# Fitting an antibody Fv to a bacterial replication protein

This site on a bacterial replication protein mixes aromatic and other oily side chains with lysines, arginines and exposed loop backbone. A binder has to cover the oily surface without stranding polar groups that would otherwise be satisfied by water.

Target sequence: MAKKLPPAKDWKSREIKDWNSHTFFAYLCDAHRQRRGIDYFSAKGIKIDVSMIKRMYDEFGKEETKMFIDECLKQYRGSAQFKVATFWFMSTYMKAQVMPDVQLAMQRQKQIAVEQDDMDDIEF

Starting Fv: VH: QVQLVQSGAEVKKPGSSVKVSCKASGYTFDDYVINWVRQAPGQGLEWMGWIVIQQGWRYYNPKFKGRVTITADKSTSTAYMELSSLRSEDTAVYYCARNSEEVGLEYWGQGTTVTVSS VL: DIVMTQSPDSLAVSLGERATINCRSSQSYEDDYLSLFFEWYQQKPGQPPKLLIYKASTRASGVPDRFSGSGSGTDFTLTISSLQAEDVAVYYCFHQPSAPPTFGGGTKVEIK

Computed backbone of the complex, before any changes:
């Protein structure tokens, strides 16, 4: 019997492979509040945010998209015009400089995992 | 009262560089994004790149293959666009324009004519 | 990359008549998504471009009611309901999403 998934907005209770665009949006709101100290507000509407998030994880992957959100929030400094680090701002103004670093970091994580598997296979 | 005032016309030789300035007034310069757009004689508009002034983040149209450098000086409220390795097809009017999150390129500079000729 | 295809390349319209300009985006996500990033610009000879329409259908400040924008999905239209002499210009569509911002090729509007 297939196990019932937690609610889509309960990102803490889902594995990343089971995150959908609403899961990512809930994560973004929580991470934004934690990092920035203010509530997330959508620039173009929540429907647009979830569509842009889905496009990103369809193109680059779900792990890459989570890491992209994390890195954008880490680098974001804000301004009077751009007080909230919206996903629209991230996707429009930050993707070109952040996503390549995310992809390189993901490649390193995969290489470390391969090296650990090789070490585990070694007989001593 | 928002104004973007650009530097004057330039005549350049092939292979040289040009740096166009865009001085902003009437608003808080650091809070906005500056775009650069060019237009060759008799041709359409071509987007070149933008800079997010507060953070210094830049994005360039790949068509220019690293020949464009966009910078800003917060202390003088001035953005710059430098185009290197000039060719005759770079002859154009170069514009700066400000956008905000809600509204597109609402305010434009007057344009700077750059002529590249032997 | 997004390609913005405008039609026609030029248009001659009698004073007081309707002018219709079309723009097609090569990329579609959700129909509503593209309309939020879709803009129209007017450029008169010797002048910088001027924003007319943003979010596909919202007129910028000071733009006369005769200008209207519509469309969804990949197909967008700028309409001038009653052409005036001062409307002689080149009109550009513009798309500023996650892909590089892209102008259409322009449509020259003239008085017949």

All structures and binding effects here were computational predictions, with no experimental measurements behind them. Numbering runs sequentially along each chain. Binder residues are labelled VH or VL, and unlabelled residues belong to the target. Each trial modified the current lead, initially the starting Fv.

## Trial 1: VL L36E

What VL L36E did, basically, was boost predicted binding. VL Leu36 had rested against Ile48. Glutamate kept that contact and added a salt bridge to Lys44, probably because its carbon stem could lie on the oily residue while its tip reached the charge. This became the current lead.

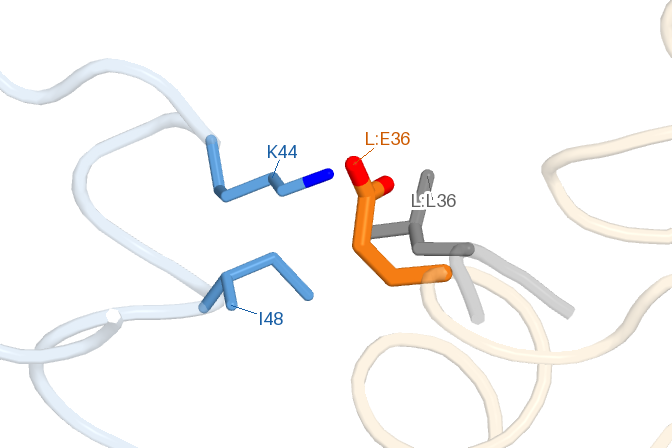
VL L36E beside Lys44 and Ile48, with the old side chain gray, the new one orange and target residues blue. Here and below, any dashes link polar atoms that lie close in one sampled model; the description keeps to bonds found in a majority of the models.

## Trial 2: VL F37I

VL F37I left the predicted hold on the target about as it was. VL Phe37 had touched Lys44, Ile48, Met52 and Trp88, whereas isoleucine made no lasting contact. The contacts do not explain why that loss cost so little. Phenylalanine stayed.

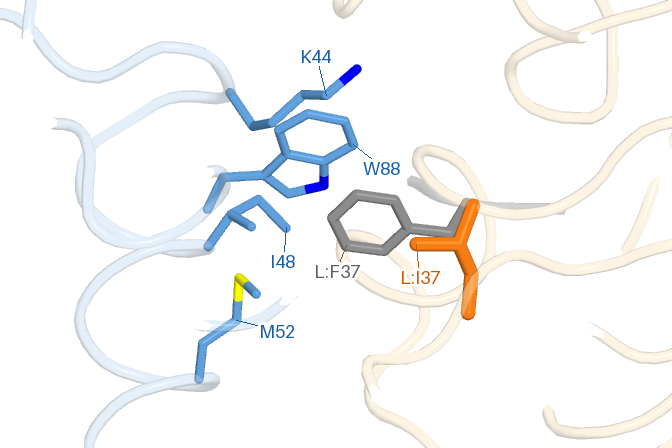
VL F37I with Lys44, Ile48, Met52 and Trp88.

## Trial 3: VH V33E/E101M and VL D32Y/Y33Q

All told, this variant was predicted to bind far more weakly, and it was dropped. VH Val33 had lain against Phe82 and Tyr93, VH Glu101 against Ala43, Phe82 and Trp88, and VL Tyr33 against Met52. The variant could not be placed reliably. Burying a charge at VH 33 may have hurt, but no replacement was tested alone.

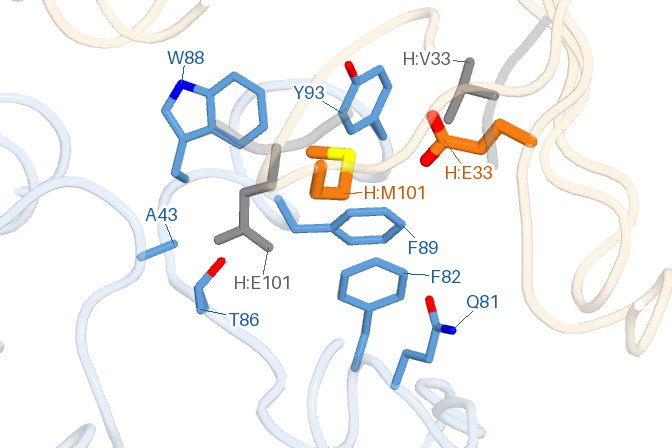
VH E101M/V33E amid Ala43, Phe82, Trp88 and Tyr93.

## Trial 4: VH V52Y/E101W and VL E36D/F37M

Once these replacements were introduced, the modelled interaction persisted essentially unaltered. VH Trp101 nestled among Phe82, Trp88, Phe89 and Tyr93, and VH Tyr52 traded Tyr93 for Phe89. Meanwhile VL Asp36 lacked the salt bridge and VL Met37 only grazed Trp88. Gains and losses may have cancelled, and the current lead stood.

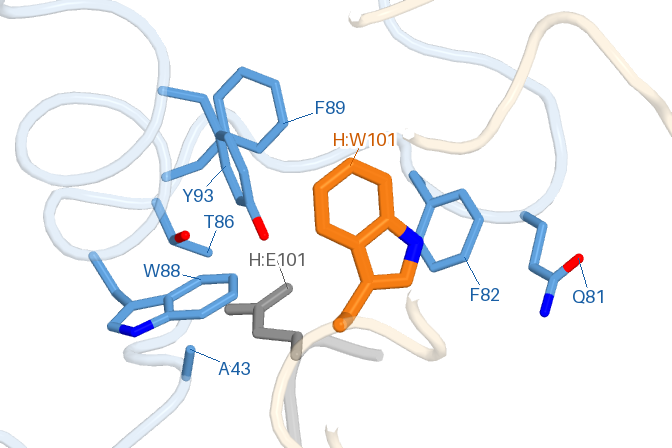
VH E101W among Phe82, Trp88, Phe89 and Tyr93.

## Trial 5: VH D31Q and VL Y29P/F37T

Compared with the current lead, this variant's predicted binding was worse. VH Asp31 had hydrogen-bonded to the Ala80 backbone, VL Tyr29 had leaned on Arg55, and VL Phe37 had covered oily surface. No trustworthy binding geometry emerged to show which change mattered, and none was kept.

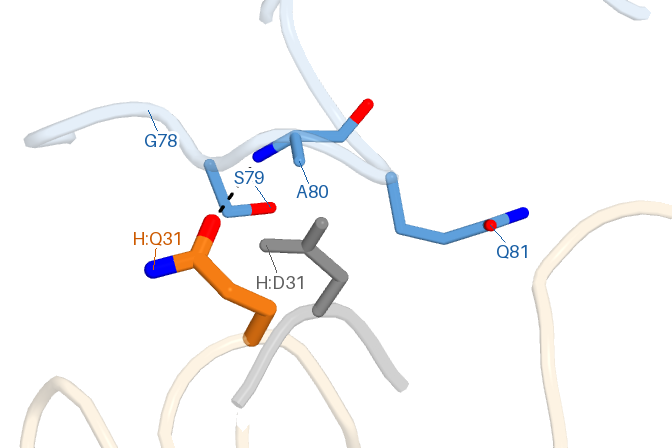
VH D31Q near Gly78, Ser79, Ala80 and Gln81.

## Trial 6: VH N99E

The VH N99E variant looked like a far worse binder in the predictions and was discarded. VH Asn99 had hydrogen-bonded to Tyr93, and with glutamate there was no dependable model of the complex. A longer, charged side chain probably suited this aromatic neighborhood less well than a compact, neutral amide.

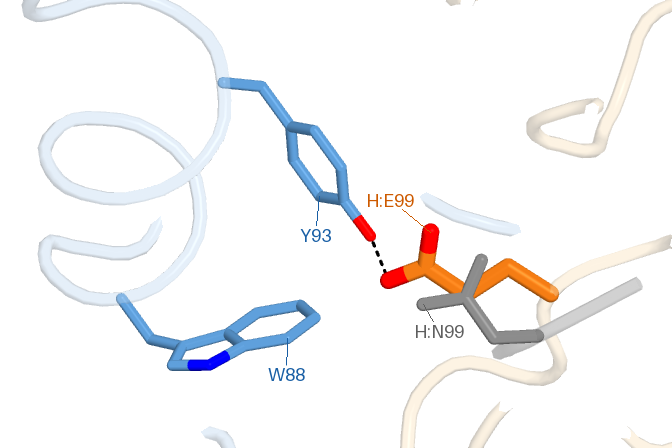
VH N99E beside Trp88 and Tyr93.

## Trial 7: VH D31P/Y32L/V52P and VL F37H

These replacements sharply reduced predicted binding and were not retained. They removed the side chains of VH Asp31 and VH Tyr32, which had hydrogen-bonded to Ala80 and Gln81, and altered contacts with Tyr93 and Trp88. The prolines might also have distorted their loops, though the variant's placement was too uncertain to tell.

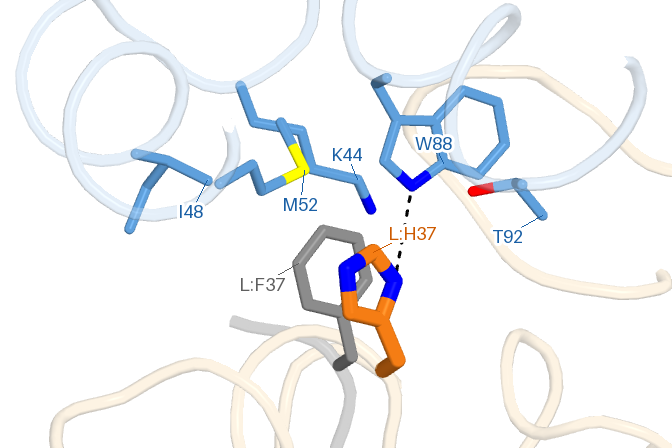
VL F37H with Lys44, Ile48, Met52, Trp88 and Thr92.

## Trial 8: VH Q55E/W57F/E101R and VL F37I

This set left the predicted hold tighter. VH Gln55 had only brushed the target, but glutamate hydrogen-bonded to the backbone of Arg77 and Gly78, as carboxylates readily do with exposed NH groups. VH Phe57 kept Met94 and Gln97 while exchanging Phe89 for Gln75. VH Arg101 gave up a backbone hydrogen bond with Lys44, bonded to Tyr76, and lay against Phe82 and Phe89. VL Ile37 touched just Trp88. The credit could not be divided, and all four entered the current lead.

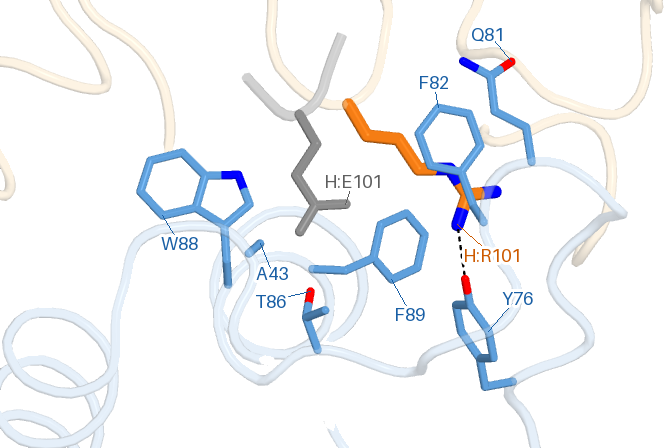
VH E101R among Tyr76, Phe82, Trp88 and Phe89.

## Trial 9: VH Y59S/R101M and VL Y33S/E36D

All told, this variant bound more weakly in the model and was set aside. The serines largely gave up the tyrosines' packing, on Ala96 for VH 59 and on Met52 and Trp88 for VL 33. VH Met101 still met Phe82 but lost the Tyr76 hydrogen bond, and VL Asp36 lost the salt bridge. Any of these could have contributed.

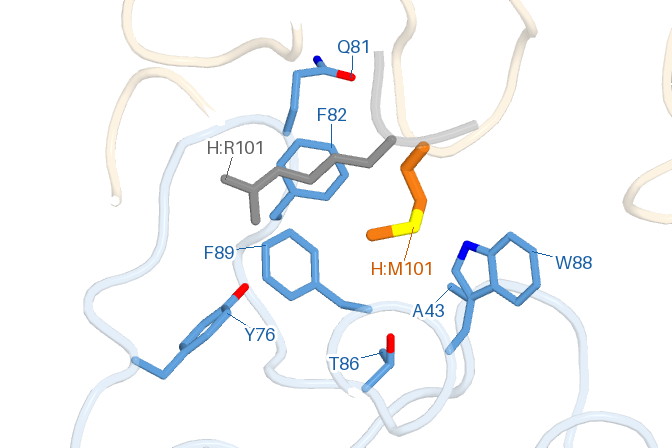
VH R101M with Ala43, Tyr76, Phe82, Trp88 and Phe89.

## Trial 10: VH N99R and VL Y29R/I37L

With these replacements, the predicted interaction weakened, so the current lead remained. VH Arg99 lost the hydrogen bond to Tyr93, again suggesting a poor spot for a long, charged residue. VL Arg29 no longer touched Arg55, perhaps through like-charge repulsion. VL Leu37 met Trp88 as isoleucine had.

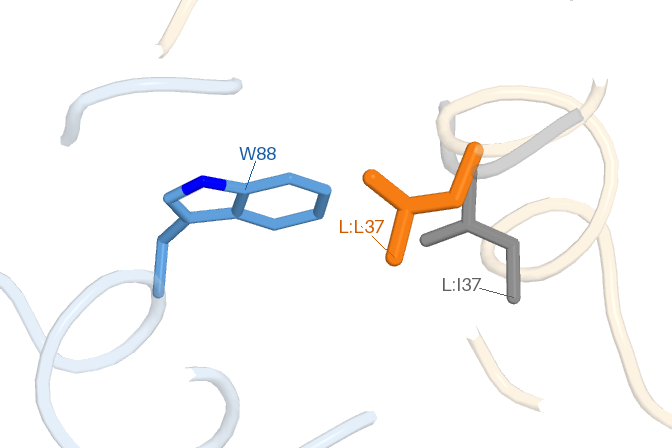
VL I37L next to Trp88.

## Trial 11: VH G56D/F57H/R101L and VL D32R

This variant's computed binding was judged worse, and it went no further. VH His57 gained a hydrogen bond to Gln75, while VH Asp56 stayed peripheral. VH Leu101 kept aromatic contacts but could not bond to Tyr76. VL D32R reversed a charge and broke a salt bridge to Lys47, a plausible but unisolated cost.

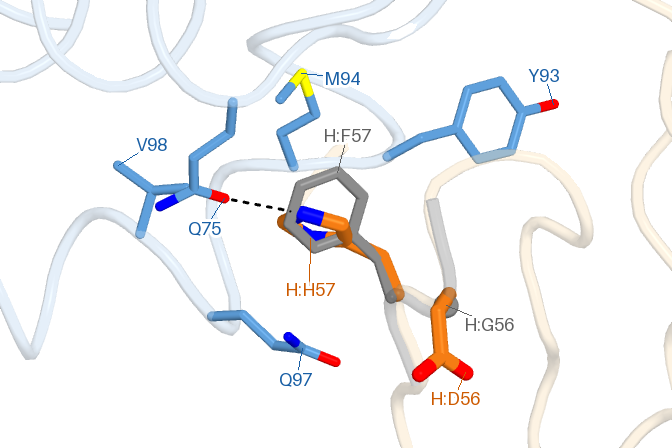
VH F57H/G56D near Gln75, Met94 and Gln97.

## Trial 12: VH Q54D/E55N and VL Y29H/D32E

This variant looked like a worse binder by prediction and was not adopted. The shorter VH Asp54 and VH Asn55 lost the side-chain hydrogen bonds to the Arg77–Gly78 backbone, suggesting that reach mattered there. VL His29 and VL Glu32 also lost hold of Arg55 and Lys47, respectively.

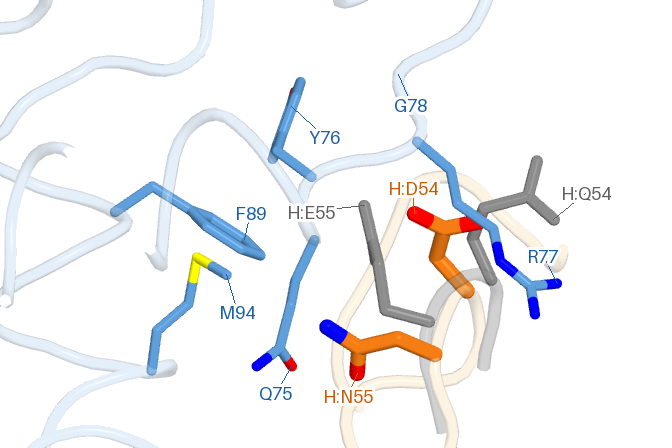
VH E55N/Q54D with Arg77, Gly78 and Met94.

## Trial 13: VL Y29H/E30D/I37Y

What this trio did was boost predicted binding. Where VL Ile37 had touched only Trp88, tyrosine also reached Met52 and Thr92 and hydrogen-bonded to the latter, so both ring and hydroxyl found partners. VL His29 kept contact with Arg55. VL Asp30 lost glutamate's bonds to Ser51 and Arg55, but VL Asp31 took over the Arg55 salt bridge. The tyrosine was an appealing explanation, though never tested alone. All three joined the current lead.

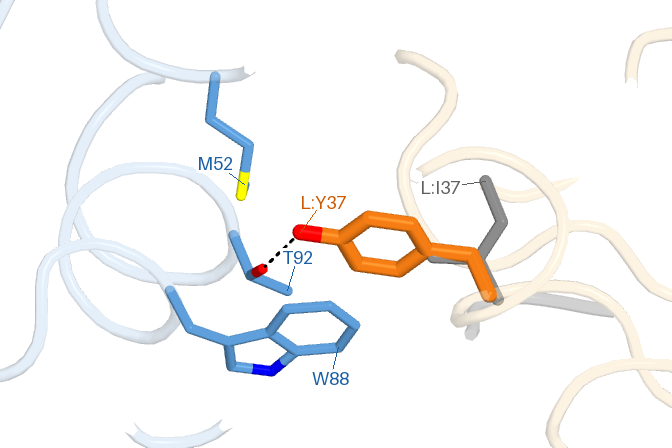
VL I37Y against Met52, Trp88 and Thr92.

## Trial 14: VH I34M/R58K and VL H29F

These replacements left the predicted hold far looser and were rejected. VH 34 made no stable contact before or after, and VH Lys58 kept arginine's backbone hydrogen bond to Gln97. VL Phe29 lost contact with Arg55, and the VL Asp31 salt bridge and some nearby packing disappeared. Those shifts did not clearly explain so large a drop.

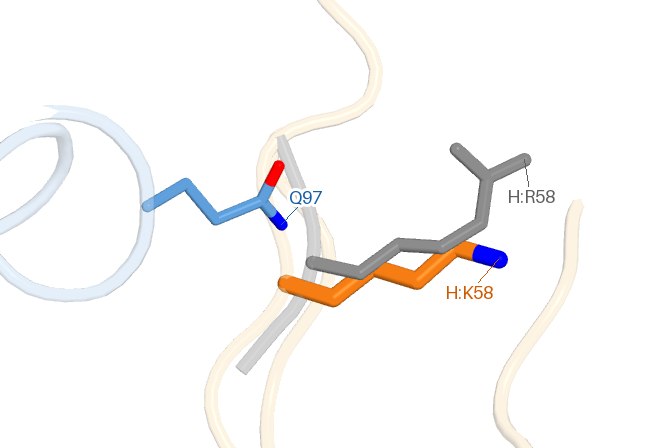
VH R58K beside Gln97.

## Trial 15: VL E36D

All told, the VL E36D variant was predicted to bind more weakly. VL Glu36 had paired with Lys44 while touching Ile48 and Trp88. Aspartate, one carbon shorter, touched Lys44 without forming a salt bridge, so charge alone was apparently insufficient. Glutamate stayed.

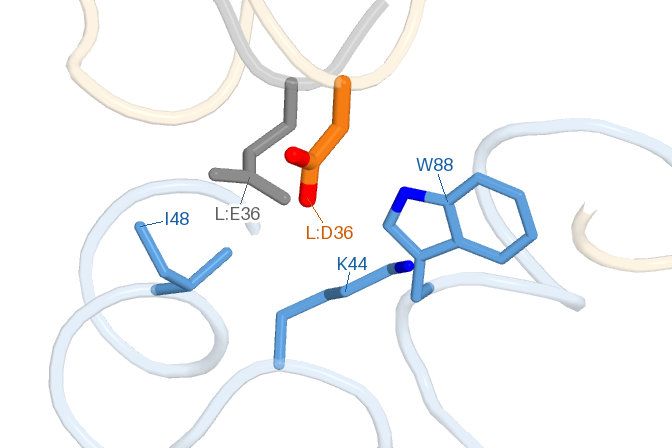
VL E36D with Lys44, Ile48 and Trp88.

## The resulting design

The best design came from trial 13 and carried VH Q55E/W57F/E101R and VL Y29H/E30D/L36E/F37Y. Its predicted binding was far better than that of the starting Fv, although its modelled interface was only moderately certain.

Final Fv: VH: QVQLVQSGAEVKKPGSSVKVSCKASGYTFDDYVINWVRQAPGQGLEWMGWIVIQEGFRYYNPKFKGRVTITADKSTSTAYMELSSLRSEDTAVYYCARNSREVGLEYWGQGTTVTVSS VL: DIVMTQSPDSLAVSLGERATINCRSSQSHDDDYLSEYFEWYQQKPGQPPKLLIYKASTRASGVPDRFSGSGSGTDFTLTISSLQAEDVAVYYCFHQPSAPPTFGGGTKVEIK

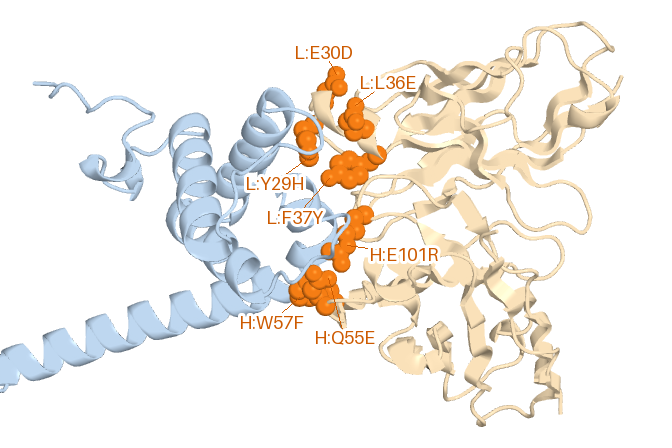
The whole final complex, with the target pale blue, the binder pale orange and side chains that differ from the start as orange spheres.

## What this target wants

The clearest preferences in the predictions came from single replacements. They favored glutamate at VL 36, long enough to reach Lys44 across Ile48, and neutral asparagine at VH 99, hydrogen-bonded to Tyr93.

With less certainty about individual positions, they favored covering the oily surface with VH Val33, Trp50 and Val52 around Tyr93, VH Phe57 on Met94, and VL Tyr33 and Tyr37 around Met52. VH 101 accommodated long or bulky side chains against Phe82, and ended as arginine. At the polar edges, the favored design offered VH Gln54 and Glu55 to the Arg77–Gly78 backbone and VL Asp31 to Arg55.

The predictions argued against shortening VL Glu36 or putting a long, charged residue at VH 99. Combined replacements also suggested avoiding prolines in the contact loops, serines in place of packing tyrosines, and positive charges facing Lys47 or Arg55.